Interviewer: We start with an antibody Fv against a DUF4312 family protein from Lacrimispora, possibly just one domain of it.

The target: MTKPITEEMEMTLQIEGRGQTKEQALNAAFSNLKNEVGGTPLRIEPLDAEVLEADEIQYTERFLFLFFRRTRFEYFLRLRVRVRVVCIKMESIPFKRKTNKSIFR

The starting design: VH: EVQLVESGAEVKKPGASVKVSCKASGYKFTSSVIHWVRQAPGQRLEWMGWIVIFNGNTKYSQKFQDRVTITRDTSASTAYMELSSLRSEDTAIYYCARYPLSRPRSSGEPPIYGLDYWGQGTLVTVSS VL: QSALTQPASVSGSPGQSITISCTGTSSDVGRFIYVSWFQQHPGKAPKLMLYDNSKRPSGVSSRFSGSKSGNTASLTISGLQAEDEADYYCSSEVRTYVYVFGGGTKLTVL

Predicted complex (target, then binder):
């Protein structure tokens, strides 16, 4: 009977993103999730999210040699996210040593 | 009862390395992030880096990045911090501290988002 | 990246309330949201007194309370006692598990 070699853990992470829409800022933040976890996770499941910072940044865009201007927005979002991480327990892999090959170069 | 027990005081010469151990007990070691924080005499606490025990992921302070290595041995419930190329200004007390991770669905208690248990500290003295 | 500024010292008499401030720099917009407070007696390791601005771990007296307004967090100790004489540090998690600490405040009980 083999035992599972997976392990689950909850982590709390901070992620952030920017975009020209609120949705783009959110998607950019979550695109960083794997990098924040680190290692080689099999699965990362977001469980909960809390807003740490949410900014709407107003600026004036000018174009056509300053003849035109318009109001634009950039969005910044930073979240504290709880995640469930599934990874492989390397120490639980039952490697068996065998010595029956020669390696030639 | 959660405990973090560090290795004993060390005296080193400039240019040497030191490796401090931090043995955890009273909880599941893989359910933590271990931080290393030092305090020079009369100075503030200074964060050095961390290791996520269950996956081995590390992050180091930019100040120490070139000289510090943080590792763990899950079978011994022990984390290690090694600081190389020691200088006299590295004379300090070196602490390990726990950031607890929740196991899924194990408790009704709210999670703690902080460094809740600390080792007793390891004095490292660098002198010629 | 972030700097946390604390007064070097504060003092109070037994029974009084005192407040220790912790101020983040304006250049760290959005990084100074949740603050932890640590108490450190001479020769001892720091002890977590508050996290997430105002939450107390189990075993910490309700005489210790915290708040945050804008870029300034506050630790308030009511009913001051001789054993409260210690160094107090604020800290903030500025990225996943990355901490910065304030310079510390020495509390003297007169």
């Amino acid at each position: 009977m083999t035992k599972p070699i997976t392990e689950e853990m909850e982590m709390t992470l901070q992620i952030e993103g920017r975009g020209q829409t609120k949705e783009q800022a959110l998607n950019a933040a979550f695109s960083n999730l794997k990098n924040e976890v680190g290692g080689t996770p099999l699965r990362i499941e977001p469980l909960d999210a809390e807003v740490l910072e949410a900014d709407e940044i107003q600026y004036t865009e000018r174009f056509l040699f300053l003849f035109f201007r318009r109001t634009r927005f950039e969005y910044f979002l930073r979240l504290r996210v709880r995640v469930r991480v599934v990874c492989i327990k390397m120490e639980s892999i039952p490697f068996k040593r065998k010595t029956n090959k020669s390696i030639f170069r | 009862e959660v405990q973090l027990v560090e290795s004993g005081a060390e005296v080193k010469k400039p240019g040497a390395s030191v490796k401090v151990s931090c043995k955890a007990s009273g909880y599941k070691f893989t359910s933590s992030v271990i931080h290393w924080v030092r305090q020079a005499p009369g100075q503030r606490l200074e964060w050095m880096g961390w290791i996520v025990i269950f996956n081995g992921n590390t992050k180091y302070s930019q100040k120490f990045q070139d000289r510090v290595t943080i590792t763990r041995d899950t079978s011994a419930s022990t984390a290690y911090m090694e600081l190389s190329s020691l200088r006299s200004e590295d004379t300090a007390i070196y602490y390990c501290a726990r950031y607890p991770l929740s196991r899924p669905r194990s408790s009704g208690e709210p999670p703690i988002y902080g460094l809740d248990y600390w080792g007793q500290g390891t004095l490292v003295t660098v002198s010629s | 990246q972030s700097a946390l500024t604390q007064p070097a010292s504060v003092s109070g008499s037994p029974g009084q309330s005192i407040t220790i401030s912790c101020t983040g720099t304006s250049s760290d917009v959005g990084r100074f949201i949740y603050v932890s407070w640590f108490q450190q007696h001479p020769g001892k390791a720091p002890k977590l007194m508050l996290y997430d601005n105002s939450k107390r771990p189990s075993g910490v007296s309700s005489r210790f309370s915290g708040s945050k307004s804008g870029n300034t967090a506050s630790l308030t100790i009511s009913g001051l006692q001789a054993e409260d004489e210690a160094d107090y540090y604020c800290s903030s998690e500025v990225r996943t598990y990355v901490y910065v600490f304030g310079g510390g405040t020495k509390l003297t009980v007169l």

How does it sit?

Designer: Every structure and binding outcome here is computed, not measured. Numbering runs sequentially along each chain, with HC marking the heavy chain and LC the light.

The antibody lies along the target strand containing M9 to Q14. HC F54 covers a hydrophobic patch formed by the target's M9, M11, V85 and C87, while HC S102 pairs backbone to backbone with E10. On neighboring strands, LC Y34 meets the target's E50, L52 and R80, and LC D52 forms a salt bridge with R80.

Interviewer: What happens with HC F54V as the first candidate?

Designer: It replaces the ring over that patch with a short, branched side chain, and is predicted to bind more weakly. Valine keeps the target's M9 and C87 and picks up E7, but loses M11 and V85. It is probably too small to span the patch. The starting design remains the parent sequence.

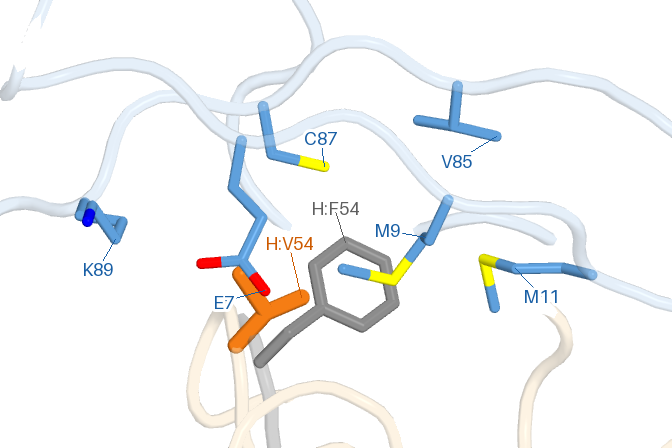
HC F54V beside target E7, M9, M11, V85, C87 and K89, with the old side chain gray, the new one orange and target residues blue. Dashes in these pictures mark polar contacts in a single prediction; some don't hold up in repeat predictions, and the text doesn't count them.

Interviewer: How about HC R105T with LC R31S/Y34S?

Designer: HC R105 only grazes the target's E10, and LC R31 rests against R78. LC Y34 hydrogen-bonds to E50 and lies against E50, L52 and R80. The candidate is predicted to bind more weakly, so we leave it. HC T105 and LC S31 hold no lasting contact, and LC S34 just brushes R80. Losing the tyrosine is a plausible cause, though the swaps come together.

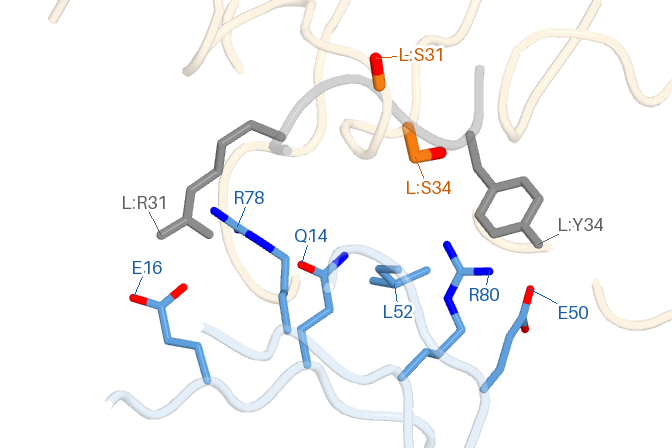
LC R31S/Y34S with target Q14, E16, E50, L52, R78 and R80.

Interviewer: And HC S102P, at the residue that pairs with the target's E10?

Designer: Predicted binding is about the same, and the parent sequence stays. Proline has no amide hydrogen to donate, and the backbone bond disappears. Its ring settles against the target's M11 and R82 instead, which may compensate.

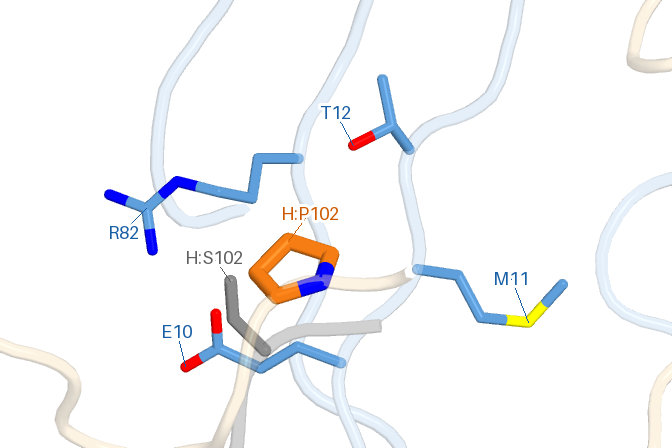
HC S102P with target E10, M11, T12 and R82.

Interviewer: What does HC S31V/L101Y/R105P do?

Designer: HC S31 and L101 both touch the target's M9, while R105 skims E10. This combination is predicted to bind far more weakly and is dropped. It has no reliable placement on the target, so there are no new contacts to read. Crowding around M9 or a distorted CDR-H3 is possible, but no single swap can be blamed.

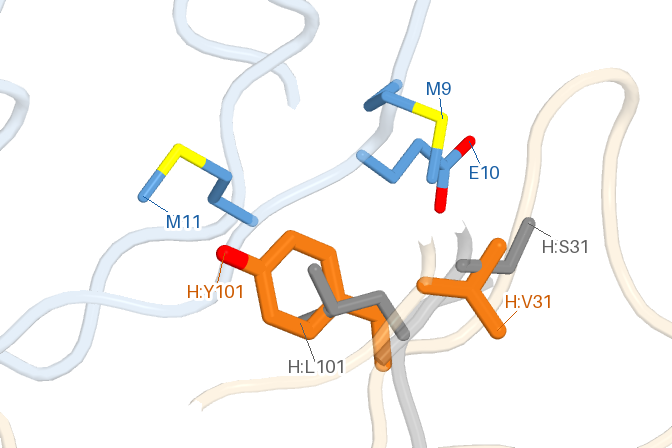
HC S31V/L101Y with target M9, E10 and M11.

Interviewer: Next comes HC N57H/S102R with LC I33V.

Designer: HC N57 lightly touches the target's V37, G38 and G39, HC S102 pairs with E10, and LC I33 leans on L52. With these swaps, the antibody is predicted to bind more tightly, and this becomes the parent sequence. Histidine sits against G38, while arginine and valine preserve the earlier contacts. A flat ring may fit well against glycine's exposed backbone, and a positive charge may suit this glutamate-rich surface, but the gain belongs to the set.

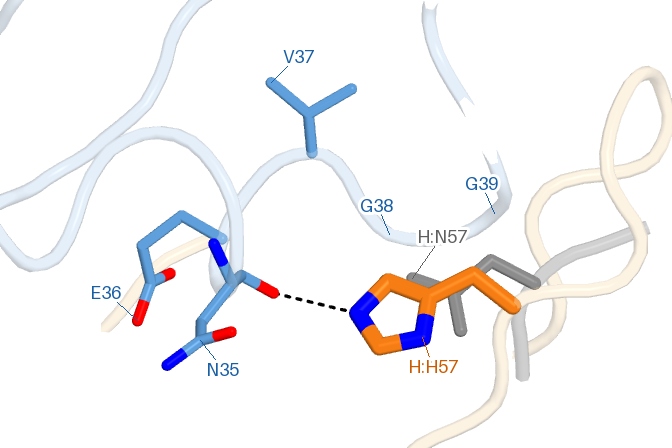
HC N57H with target N35, E36, V37, G38 and G39.

Interviewer: From there, what about HC S31T/P104E/Y113A?

Designer: HC S31 contacts the target's M9, P104 contacts E8, M9 and R84, and Y113 contacts T12. Predicted binding hardly moves, so none is adopted. Threonine keeps M9, and alanine only grazes R80. HC E104 and R103 gain hydrogen bonds to R84 involving the backbone, perhaps offsetting the lost packing.

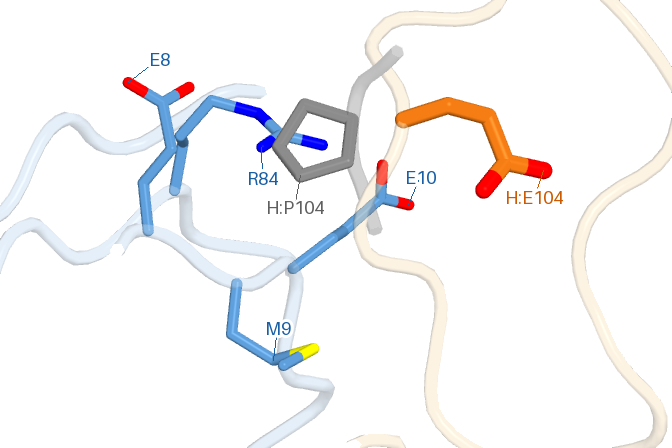
HC P104E with target E8, M9, E10 and R84.

Interviewer: HC R103 lies against the target's M9. What if it becomes methionine, R103M?

Designer: The candidate is predicted to bind about as tightly as the parent sequence, which we keep. Methionine makes the same contact, suggesting that a long side chain serves here with or without a charge.

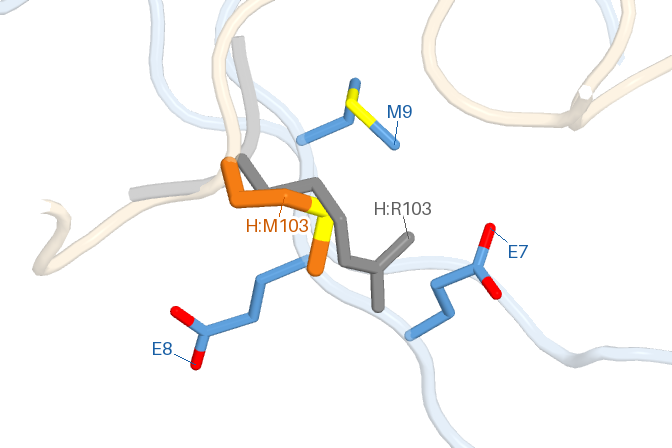
HC R103M with target E7, E8 and M9.

Interviewer: How does HC V33A/H57N with LC V94P fare?

Designer: HC V33 has no regular contact with the target, HC H57 rests on G38, and LC V94 brushes Q14 and R78. It is predicted to bind much more weakly and is set aside. No dependable binding arrangement emerges. The starting design docks with asparagine at HC 57, so I suspect the other swaps disturb loop support or shape, though neither is isolated.

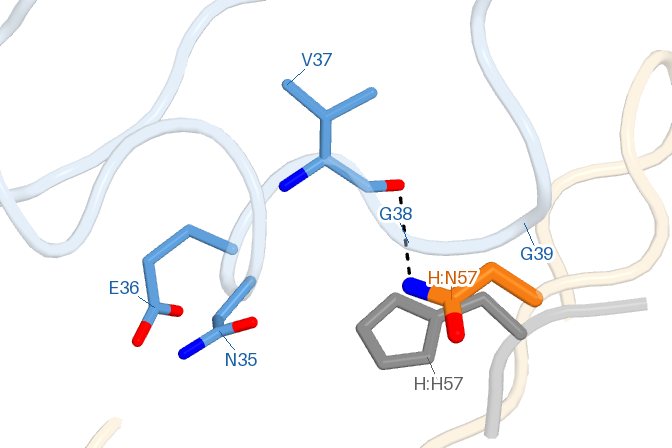
HC H57N with target N35, E36, V37, G38 and G39.

Interviewer: And HC R102K?

Designer: The arginine lies against the target's E10 and bonds to its backbone. Lysine leaves predicted binding essentially unchanged, so arginine stays. Both interactions persist, as expected for a similar side chain on the same main chain.

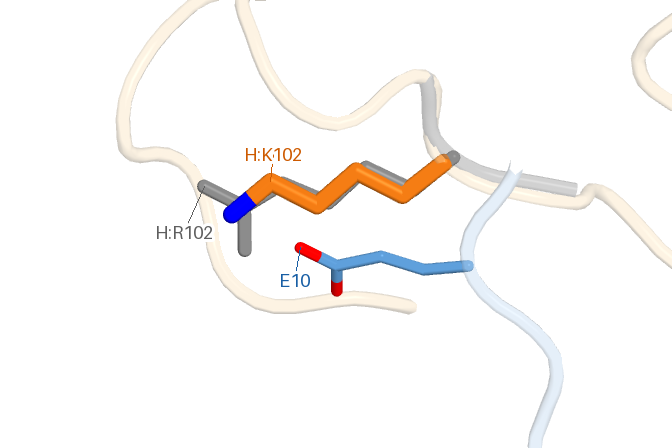
HC R102K with target E10.

Interviewer: What about HC F54W with LC R95P/Y97L?

Designer: HC F54 covers the hydrophobic patch, LC R95 skims the target's Q14, and LC Y97 lies against M11. Together, the swaps are predicted to make the antibody bind far more weakly, and we discard them. The complex cannot be modelled with confidence. Changing both aromatics around M11 while putting proline into CDR-L3 may be too disruptive, but this cannot judge tryptophan alone.

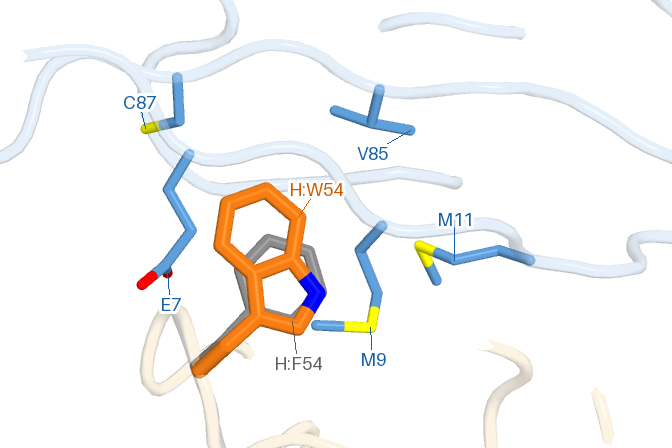
HC F54W with target E7, M9, M11, V85 and C87.

Interviewer: What does LC Y34M do by itself?

Designer: It removes the tyrosine that hydrogen-bonds to the target's E50 and lies against L52 and R80. This candidate is predicted to bind far more weakly, so tyrosine stays. Methionine merely brushes R80. Farther away, HC L101 and R103 lose M9, and HC R102 loses its backbone bond to E10. The ring and hydroxyl seem to help position the whole antibody, consistent with the earlier candidate carrying serine here.

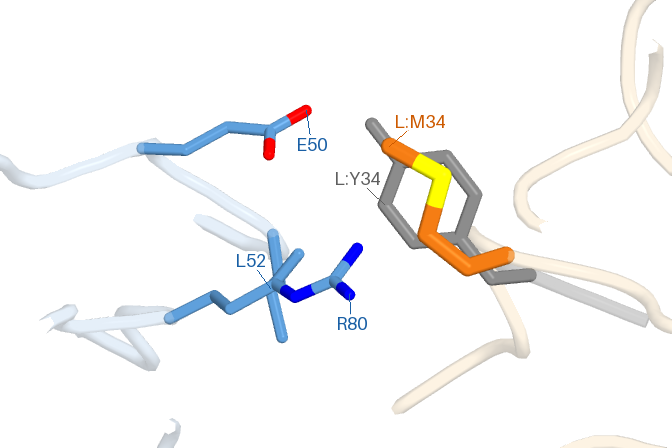
LC Y34M with target E50, L52 and R80.

Interviewer: And HC T30R, where threonine makes only glancing contact with the target's M9?

Designer: That one is predicted to bind more tightly and takes over as the parent sequence. Arginine forms salt bridges with the target's E7 and E91 and lies against E7 and K89. Its length and charge probably let it use acidic residues beyond threonine's reach.

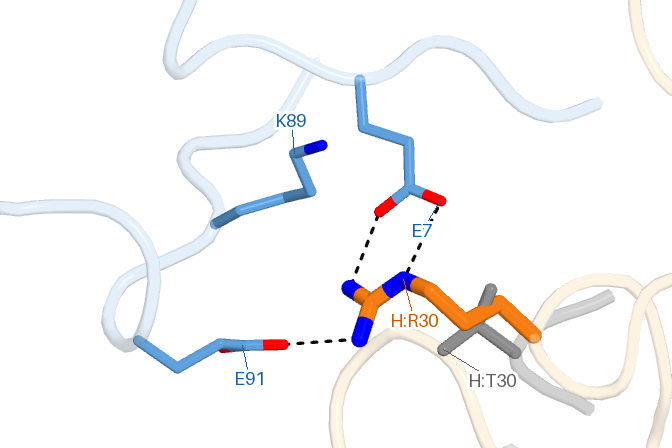
HC T30R with target E7, K89 and E91.

Interviewer: On that background, how does HC F54L do?

Designer: Phenylalanine still spans the target's M9, M11, V85 and C87. With leucine, the antibody is predicted to bind much more weakly, so the swap is rejected. Like valine, leucine touches E7, M9 and C87 but misses M11 and V85. LC R31 also loses its salt bridges to E16 and E53. Hydrophobicity alone seems insufficient without the ring's breadth.

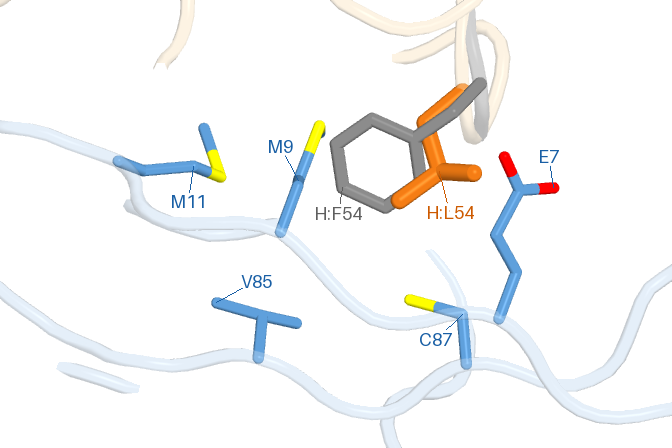
HC F54L with target E7, M9, M11, V85 and C87.

Interviewer: What about LC R31S alone?

Designer: In the parent sequence, this arginine bridges to the target's E16 and E53 and contacts R78, close to its like charge. Predicted binding comes out about level, and we retain arginine. Serine hydrogen-bonds to E53 and R78 and touches L52. Those contacts, plus relief from repulsion, may balance the lost salt bridges.

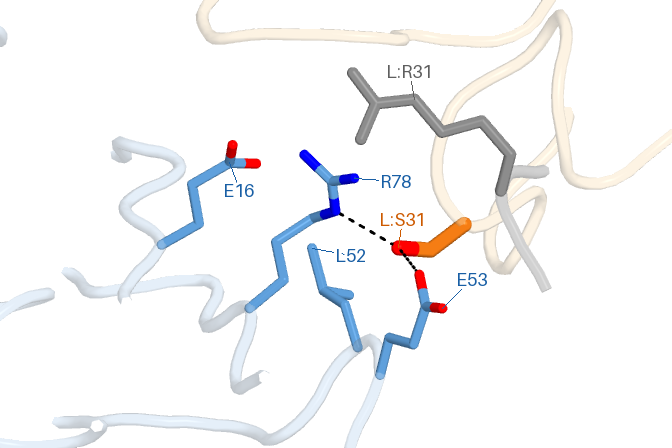
LC R31S with target E16, L52, E53 and R78.

Interviewer: Which design comes out best overall?

Designer: The one carrying HC T30R/N57H/S102R and LC I33V. It is predicted to bind far more tightly than the starting design, with a confidently modelled interface.

Its sequence: VH: EVQLVESGAEVKKPGASVKVSCKASGYKFRSSVIHWVRQAPGQRLEWMGWIVIFNGHTKYSQKFQDRVTITRDTSASTAYMELSSLRSEDTAIYYCARYPLRRPRSSGEPPIYGLDYWGQGTLVTVSS VL: QSALTQPASVSGSPGQSITISCTGTSSDVGRFVYVSWFQQHPGKAPKLMLYDNSKRPSGVSSRFSGSKSGNTASLTISGLQAEDEADYYCSSEVRTYVYVFGGGTKLTVL

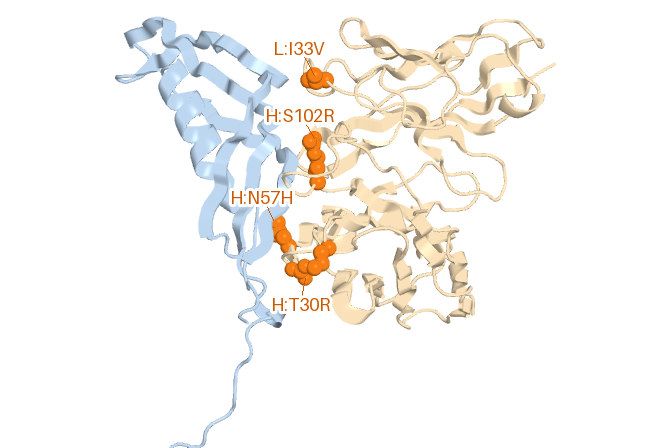
The final complex, with the target pale blue, the antibody pale orange and side chains that differ from the start as orange spheres.

Interviewer: So what does this target want from a binder?

Designer: The predictions favor two aromatic anchors: phenylalanine at HC 54 over the target's M9, M11, V85 and C87, and tyrosine at LC 34 against E50, L52 and R80. They also favor a long, positive side chain at HC 30, reaching the target's E7 and E91. HC H57 and R102 with LC V33 help as a group.

There is latitude at HC 102, HC 103 and LC 31, where alternatives keep or replace contacts. The predictions argue against non-aromatic replacements for either anchor. They also suggest caution with multiple swaps that put proline at HC 105, LC 94 or LC 95, although proline's own share in those losses is unresolved.